# Fitting a nanobody to a DUF5615 domain-containing protein

A surface that mixes charged and nonpolar groups poses two problems at once: a binder must cover the nonpolar groups closely while finding partners for any charges it shields from water. The site on this bacterial DUF5615 domain-containing protein was such a surface, largely helical, with leucines and histidines among aspartates, arginines and a lysine.

Target sequence: MNFFLDENFPKSAERYLVSKGHTVSDIRGSSNEGIDDLQIFRLAQEKKATFLTTDRDFFHTIPHLFPEHYGIVVIALRQPNRHAILSRLSWLVEHCKSQALFGKAYLLRESTYKVYPVD

Starting nanobody: QLQLVESGGGLVQPGGSLRLSCEASGFVSNVLLEGWYRQAPGKQRELVAFITGRGSLFYADSVKGRFTISRDNAKNTVYLQMNSLRPEDTAIYYCAALEGEGDGYYYYWGKGTPVTVSS

Structures were computed rather than measured, as was each gain, loss or retention of binding. Numbering runs sequentially along each chain, without an antibody scheme. Each candidate was built from and compared with the incumbent, the best design so far. CDR1, CDR2 and CDR3 are the nanobody's binding loops, and residues belong to the nanobody unless identified as the target's.

1. T52→D and R54→L in CDR2, with Y105→A and Y107→W in CDR3, were computed to be strongly unfavorable. In the incumbent, R54 formed salt bridges with target D55 and D57, while Y105 hydrogen-bonded to target H60 and lay against target H64 and Y116. The candidate could not be placed reliably. Removing a positive charge beside two aspartates was one plausible cost.

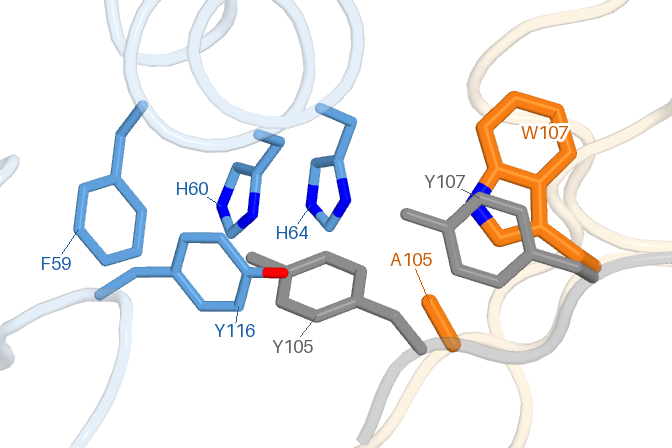
Y105→A and Y107→W near target H60, H64 and Y116, with old side chains gray, new ones orange and target residues blue. These views use one predicted model apiece and draw its polar contacts as dashes; the text goes by what most predictions agree on, which may be fewer bonds.

2. Combining L32→Q in CDR1 with F50→L and S56→R in CDR2 and Y105→K was computed to be highly unfavorable. No dependable complex emerged. L32 had rested on target H60 and F50 on target L65, so a polar glutamine and a smaller leucine may have weakened the packing just as the Y105 ring was removed.

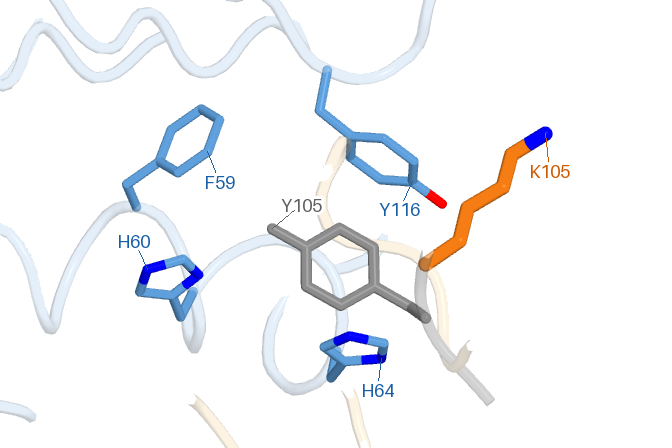
Y105→K beside target H60, H64 and Y116.

3. The pair S56→R and D103→K, the latter in CDR3, was computed to be about neutral. Serine had only grazed target D37, whereas the longer, positive arginine paired with target D37, D55 and D57. However, R54 lost its salt bridge to target D57, and reversing the charge at 103 removed the bridge to target K114. Gains and losses apparently canceled, and the incumbent stayed.

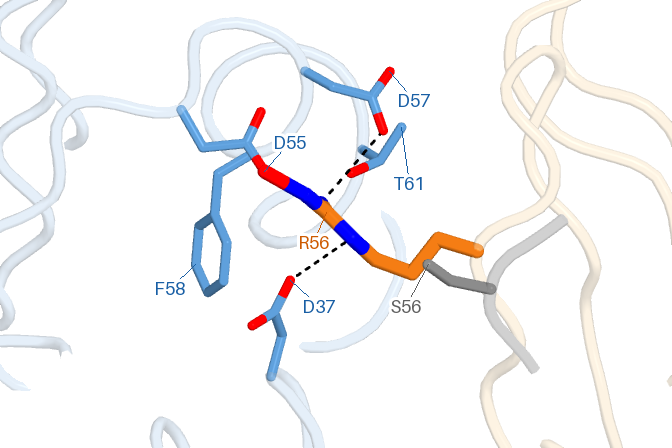
S56→R among target D37, D55 and D57.

4. A candidate with L33→P in CDR1 and R54→S, S56→F and Y59→H in CDR2 was computed to be very unfavorable. Its position on the target was uncertain. L33 had packed against target T61 and L65, and proline may have distorted that loop, while serine could not replace the charge of R54.

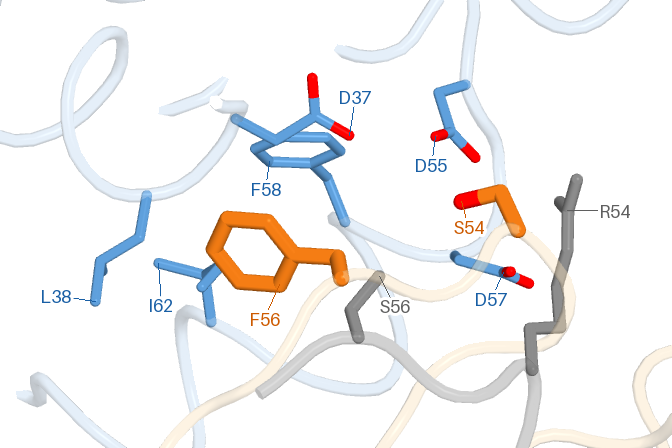
S56→F and R54→S near target D37, L38, D55 and D57.

5. Together, L33→F and the CDR2 substitution F58→D were computed to be favorable, and both were carried forward. The larger F33 kept the contacts with target T61 and L65. D58 gave up packing on target I62 and L65, stayed against target L38 and gained a salt bridge to target R42. Nearby, F50 added contacts with target L38 and F66, and L32 with target T61, although R54 lost its bridge to target D57. Charge pairing beside broader packing probably explained the gain, but neither substitution was tested alone.

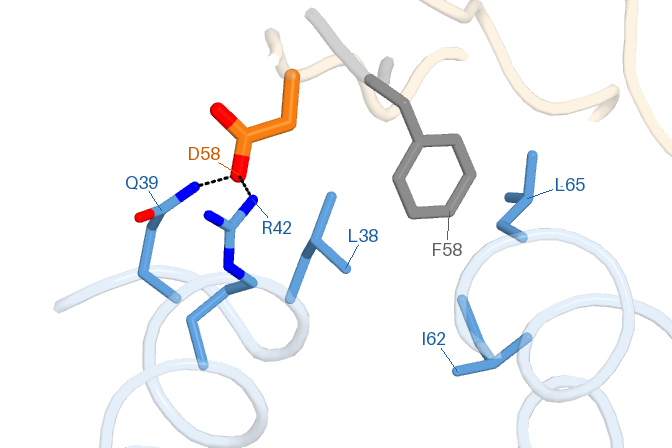
F58→D beside target L38, R42, I62 and L65.

6. Against the new incumbent, L32→H, S56→M, Y105→I and Y107→S were computed to be strongly unfavorable. Y105 and Y107 had hydrogen-bonded to target H60 and H64 respectively, and L32 had covered target H60 and T61. Changing so much around the histidines may have been too disruptive, though there was no reliable model to inspect.

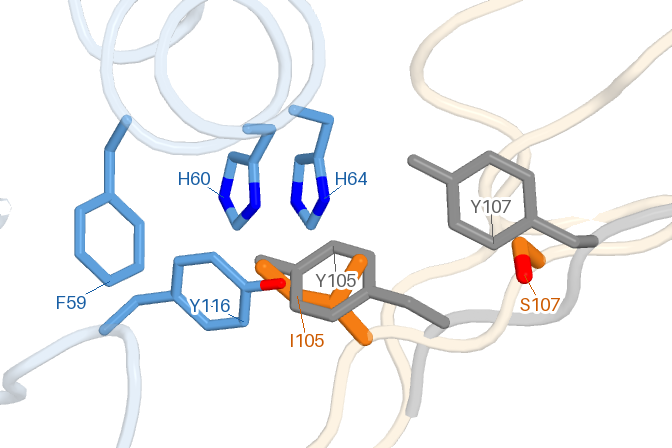
Y105→I and Y107→S near target H60, H64 and Y116.

7. The set V28→P, R54→K, D58→L and G102→D, spanning all three loops, was computed to be highly unfavorable. It gave no trustworthy binding geometry. V28 and G102 had made no stable target contacts, but their replacements could have altered loop shape. Leucine at 58 also lacked the charge that had paired with target R42.

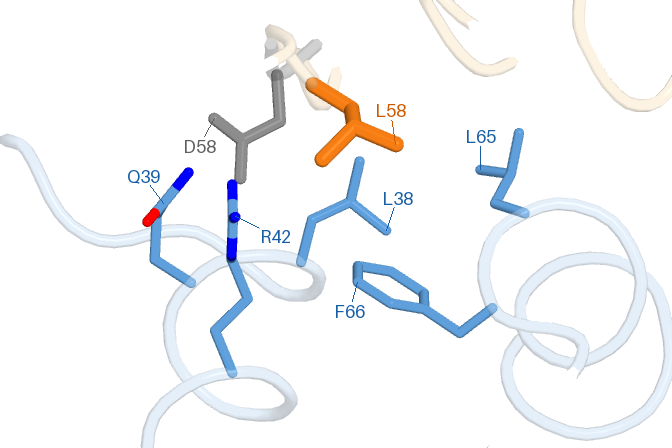
D58→L beside target L38, R42 and L65.

8. With L32→T and Y107→L, the outcome was computed to be very unfavorable. The nanobody's placement was unresolved. Threonine offered less nonpolar surface to target H60 and T61, and a leucine side chain could not hydrogen-bond to target H64 as Y107 had. Either change might have contributed.

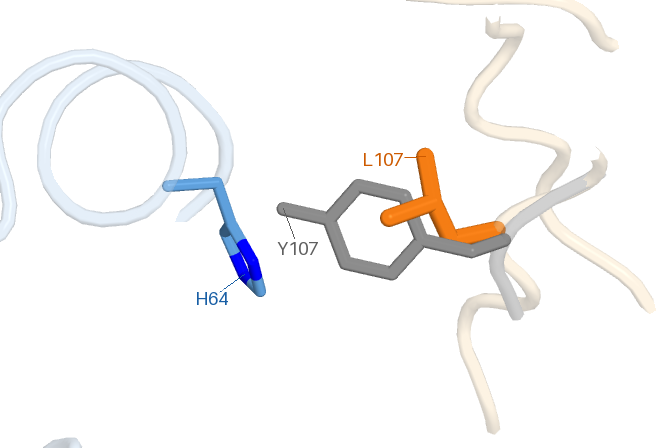
Y107→L next to target H64.

9. Two CDR3 substitutions, G100→L and Y105→D, were computed to be strongly unfavorable. G100 had made no persistent contact, whereas Y105 had packed against target H60, H64 and Y116. No credible arrangement was found. In this setting, the loop may not have tolerated losing both a flexible glycine and a broad ring.

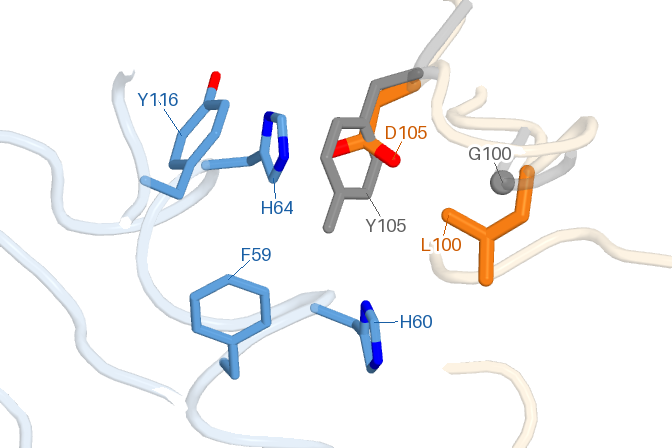
Y105→D and G100→L near target H60, H64 and Y116.

10. The combination of F50→T, R54→N, Y105→T and Y107→Q was computed to be unfavorable by a wide margin. F50 had covered the hydrophobic patch of target L38, L65 and F66. Exchanging three aromatic rings and an arginine for smaller, neutral polar groups probably sacrificed both packing and charge attraction, although the new contacts could not be established.

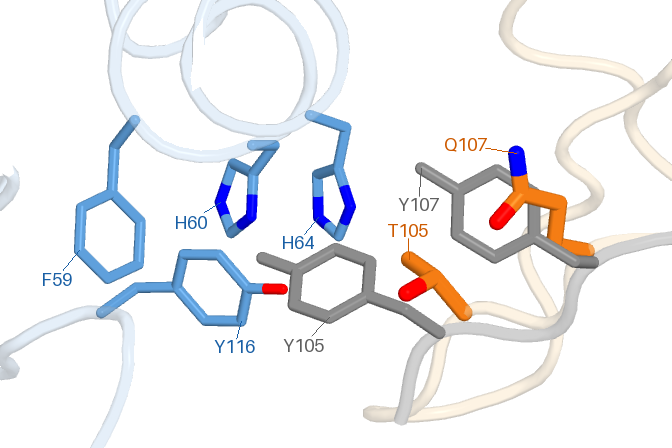
Y105→T and Y107→Q beside target H60, H64 and Y116.

11. Pairing D58→L with Y105→P was computed to be highly unfavorable. The complex could not be modelled with confidence. Leucine again removed the charged partner that position 58 offered target R42, while proline constrained the CDR3 backbone and had no side-chain group to hydrogen-bond with target H60.

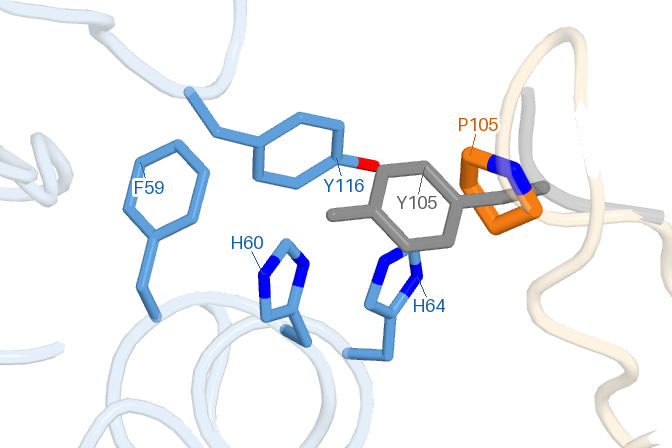
Y105→P near target H60, H64 and Y116.

12. G53→R in CDR2, with G100→L, Y105→D and Y107→M, was computed to be favorable, and all four entered the incumbent. Where neither glycine had held a contact, R53 formed a salt bridge with target D57 and L100 packed against target R56 and H60. D105 kept the hydrogen bond and packing with target H60 but left target H64 and Y116. M107 packed on target H64 in place of a hydrogen bond. The nanobody also shifted: F33 reached target H64, R54 regained its bridge to target D57, and S56 hydrogen-bonded to target D37. D58 left target L38, and target R42 lost both its bridge to framework D61 and its like-charge neighbor, framework K64. Candidate 9 had contained G100→L and Y105→D alone, so G53→R, Y107→M or both reversed that result, perhaps by supporting the shifted fit.

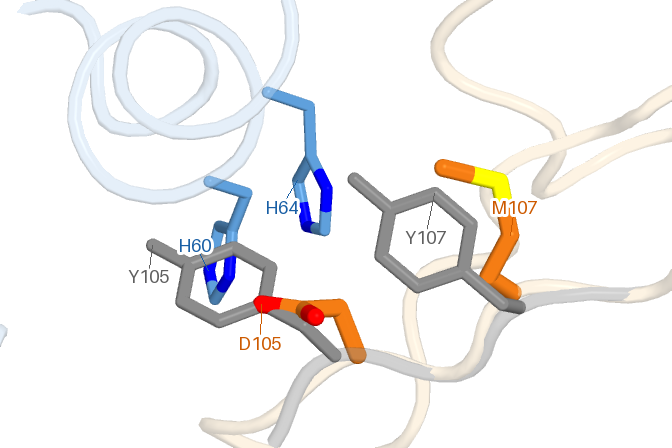
Y105→D and Y107→M beside target H60 and H64.

13. L32→N and M107→K were computed to be very unfavorable. No reliable orientation was obtained. L32 had packed on target H60 and T61, and M107 on target H64. An amide and a charged amine are costlier to withdraw from water, which may have made them poor replacements.

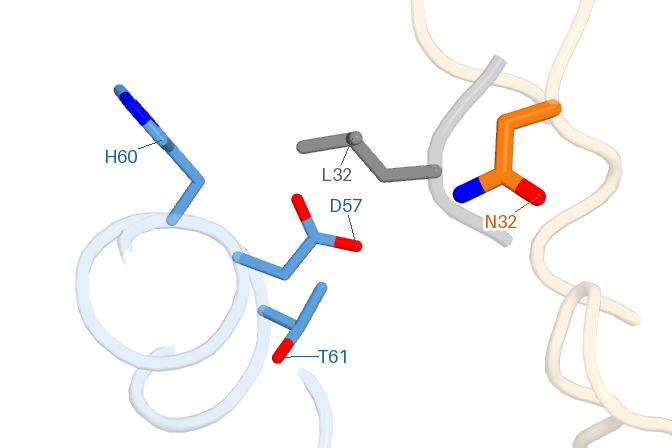
L32→N near target D57, H60 and T61.

14. A candidate carrying R53→A, L100→Y, G102→S and D103→P was computed to be strongly unfavorable. In the incumbent, D103 formed salt bridges with target R56 and R109, and backbone hydrogen bonds linked G102 to target R56 and D103 to target K114. The new contacts were indeterminate, but proline plausibly disrupted this network, while alanine at 53 could not pair with target D57.

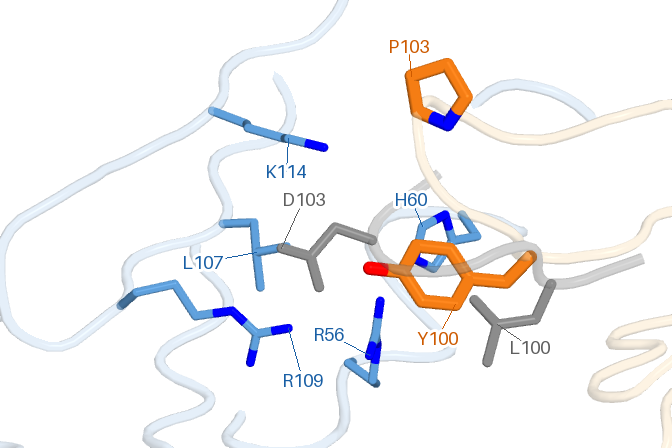
D103→P and L100→Y among target R56, H60, R109 and K114.

15. Within CDR2, S56→N with D58→R was computed to be highly unfavorable. The modelling yielded no convincing complex. D58 had paired with target R42, so arginine would be expected to turn attraction into repulsion. Asparagine may also have fitted poorly where the smaller S56 had hydrogen-bonded to target D37 and touched target L38.

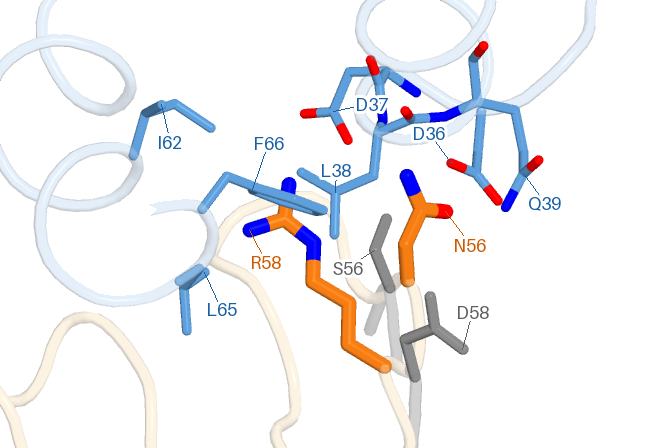
D58→R and S56→N near target D37, L38 and L65.

16. The joint effect of R54→K, G104→E, D105→T and M107→K was computed to be unfavorable. R54 had bridged target D37, D55 and D57, but lysine held only target D55. E104 found no stable partner, T105 packed on target H60 without the hydrogen bond, and K107 merely brushed target H64. L98 also lost contact with target H60 and T61. D103 traded its backbone hydrogen bond to target K114 for a salt bridge, apparently too little compensation.

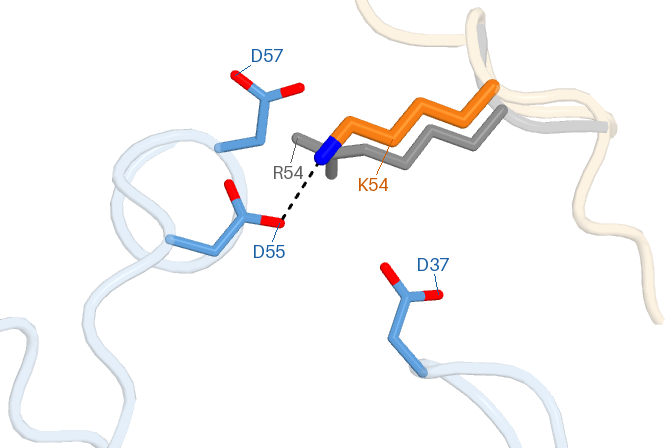
R54→K beside target D37, D55 and D57.

17. R54→K and G104→E, this time with D105→H and M107→L, were computed to be strongly unfavorable. K54 lost target D57, L107 scarcely reached target H64, and S56 lost its hydrogen bond to target D37. Yet E104 paired with target K114, H105 engaged target H60, H64 and Y116, and framework Y37 hydrogen-bonded to the backbone of target H64. The contacts did not explain so large a decline.

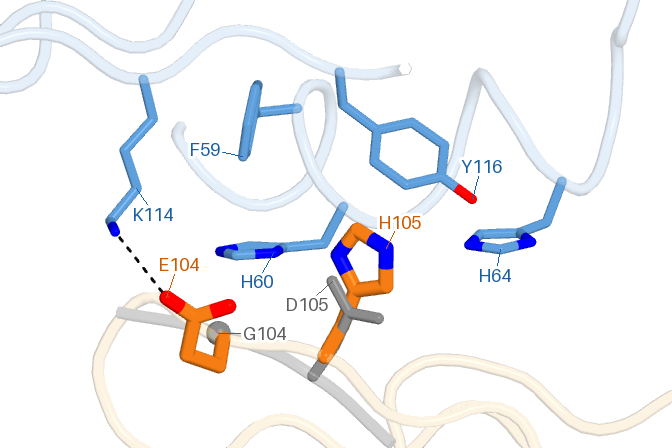
D105→H and G104→E near target H60, H64, K114 and Y116.

18. Introducing F33→I, R54→K, L57→I and D105→S was computed to be unfavorable. I33 retained target T61 and L65 but not target H64, and S105 touched target H60 without a hydrogen bond. Position 57 made no lasting contact before or after. K54 again missed target D57, suggesting that its single amine spanned the aspartates less well than arginine's broad guanidinium group.

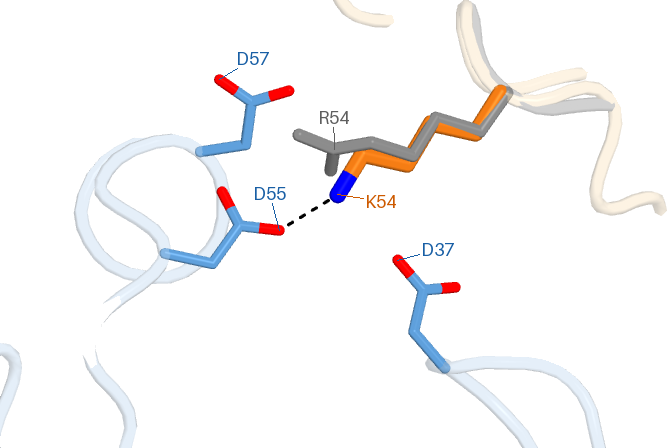
R54→K with target D37, D55 and D57.

The best design was candidate 12, carrying L33→F, G53→R, F58→D, G100→L, Y105→D and Y107→M. It was computed to be far more favorable than the start, with moderate confidence in its predicted interface.

Final sequence: QLQLVESGGGLVQPGGSLRLSCEASGFVSNVLFEGWYRQAPGKQRELVAFITRRGSLDYADSVKGRFTISRDNAKNTVYLQMNSLRPEDTAIYYCAALELEGDGDYMYWGKGTPVTVSS

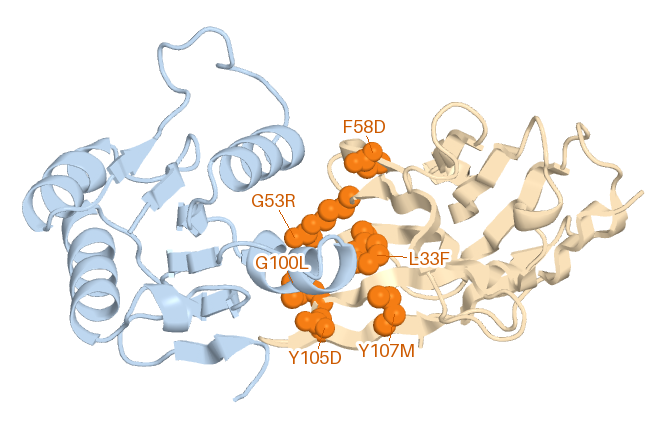
The final complex, with the target pale blue, the nanobody pale orange and side chains that differ from the start as orange spheres.

For this target, the predictions favored nonpolar packing bordered by matched charges. L32, F33, L98, L100 and M107 together covered target H60, T61 and H64, while F33, framework L47 and F50 shared the patch of target L38, L65 and F66. Arginines at 53 and 54 met the cluster of target D37, D55 and D57, helped by a small hydrogen-bonding serine at 56. Aspartate at 58 answered target R42, and aspartate at 103 answered target R56 and R109. Position 105 hydrogen-bonded to target H60 in every incumbent, although aspartate there was favorable only alongside R53 and M107.

The predictions disfavored candidates with polar residues at 32, smaller side chains at 50, any tested replacement of R54 (even lysine), loss of the acid at 58, lysine at 107 or new prolines in the loops. Because substitutions always came in groups, these preferences remain inferences about combinations, and added contacts alone did not ensure better predicted binding.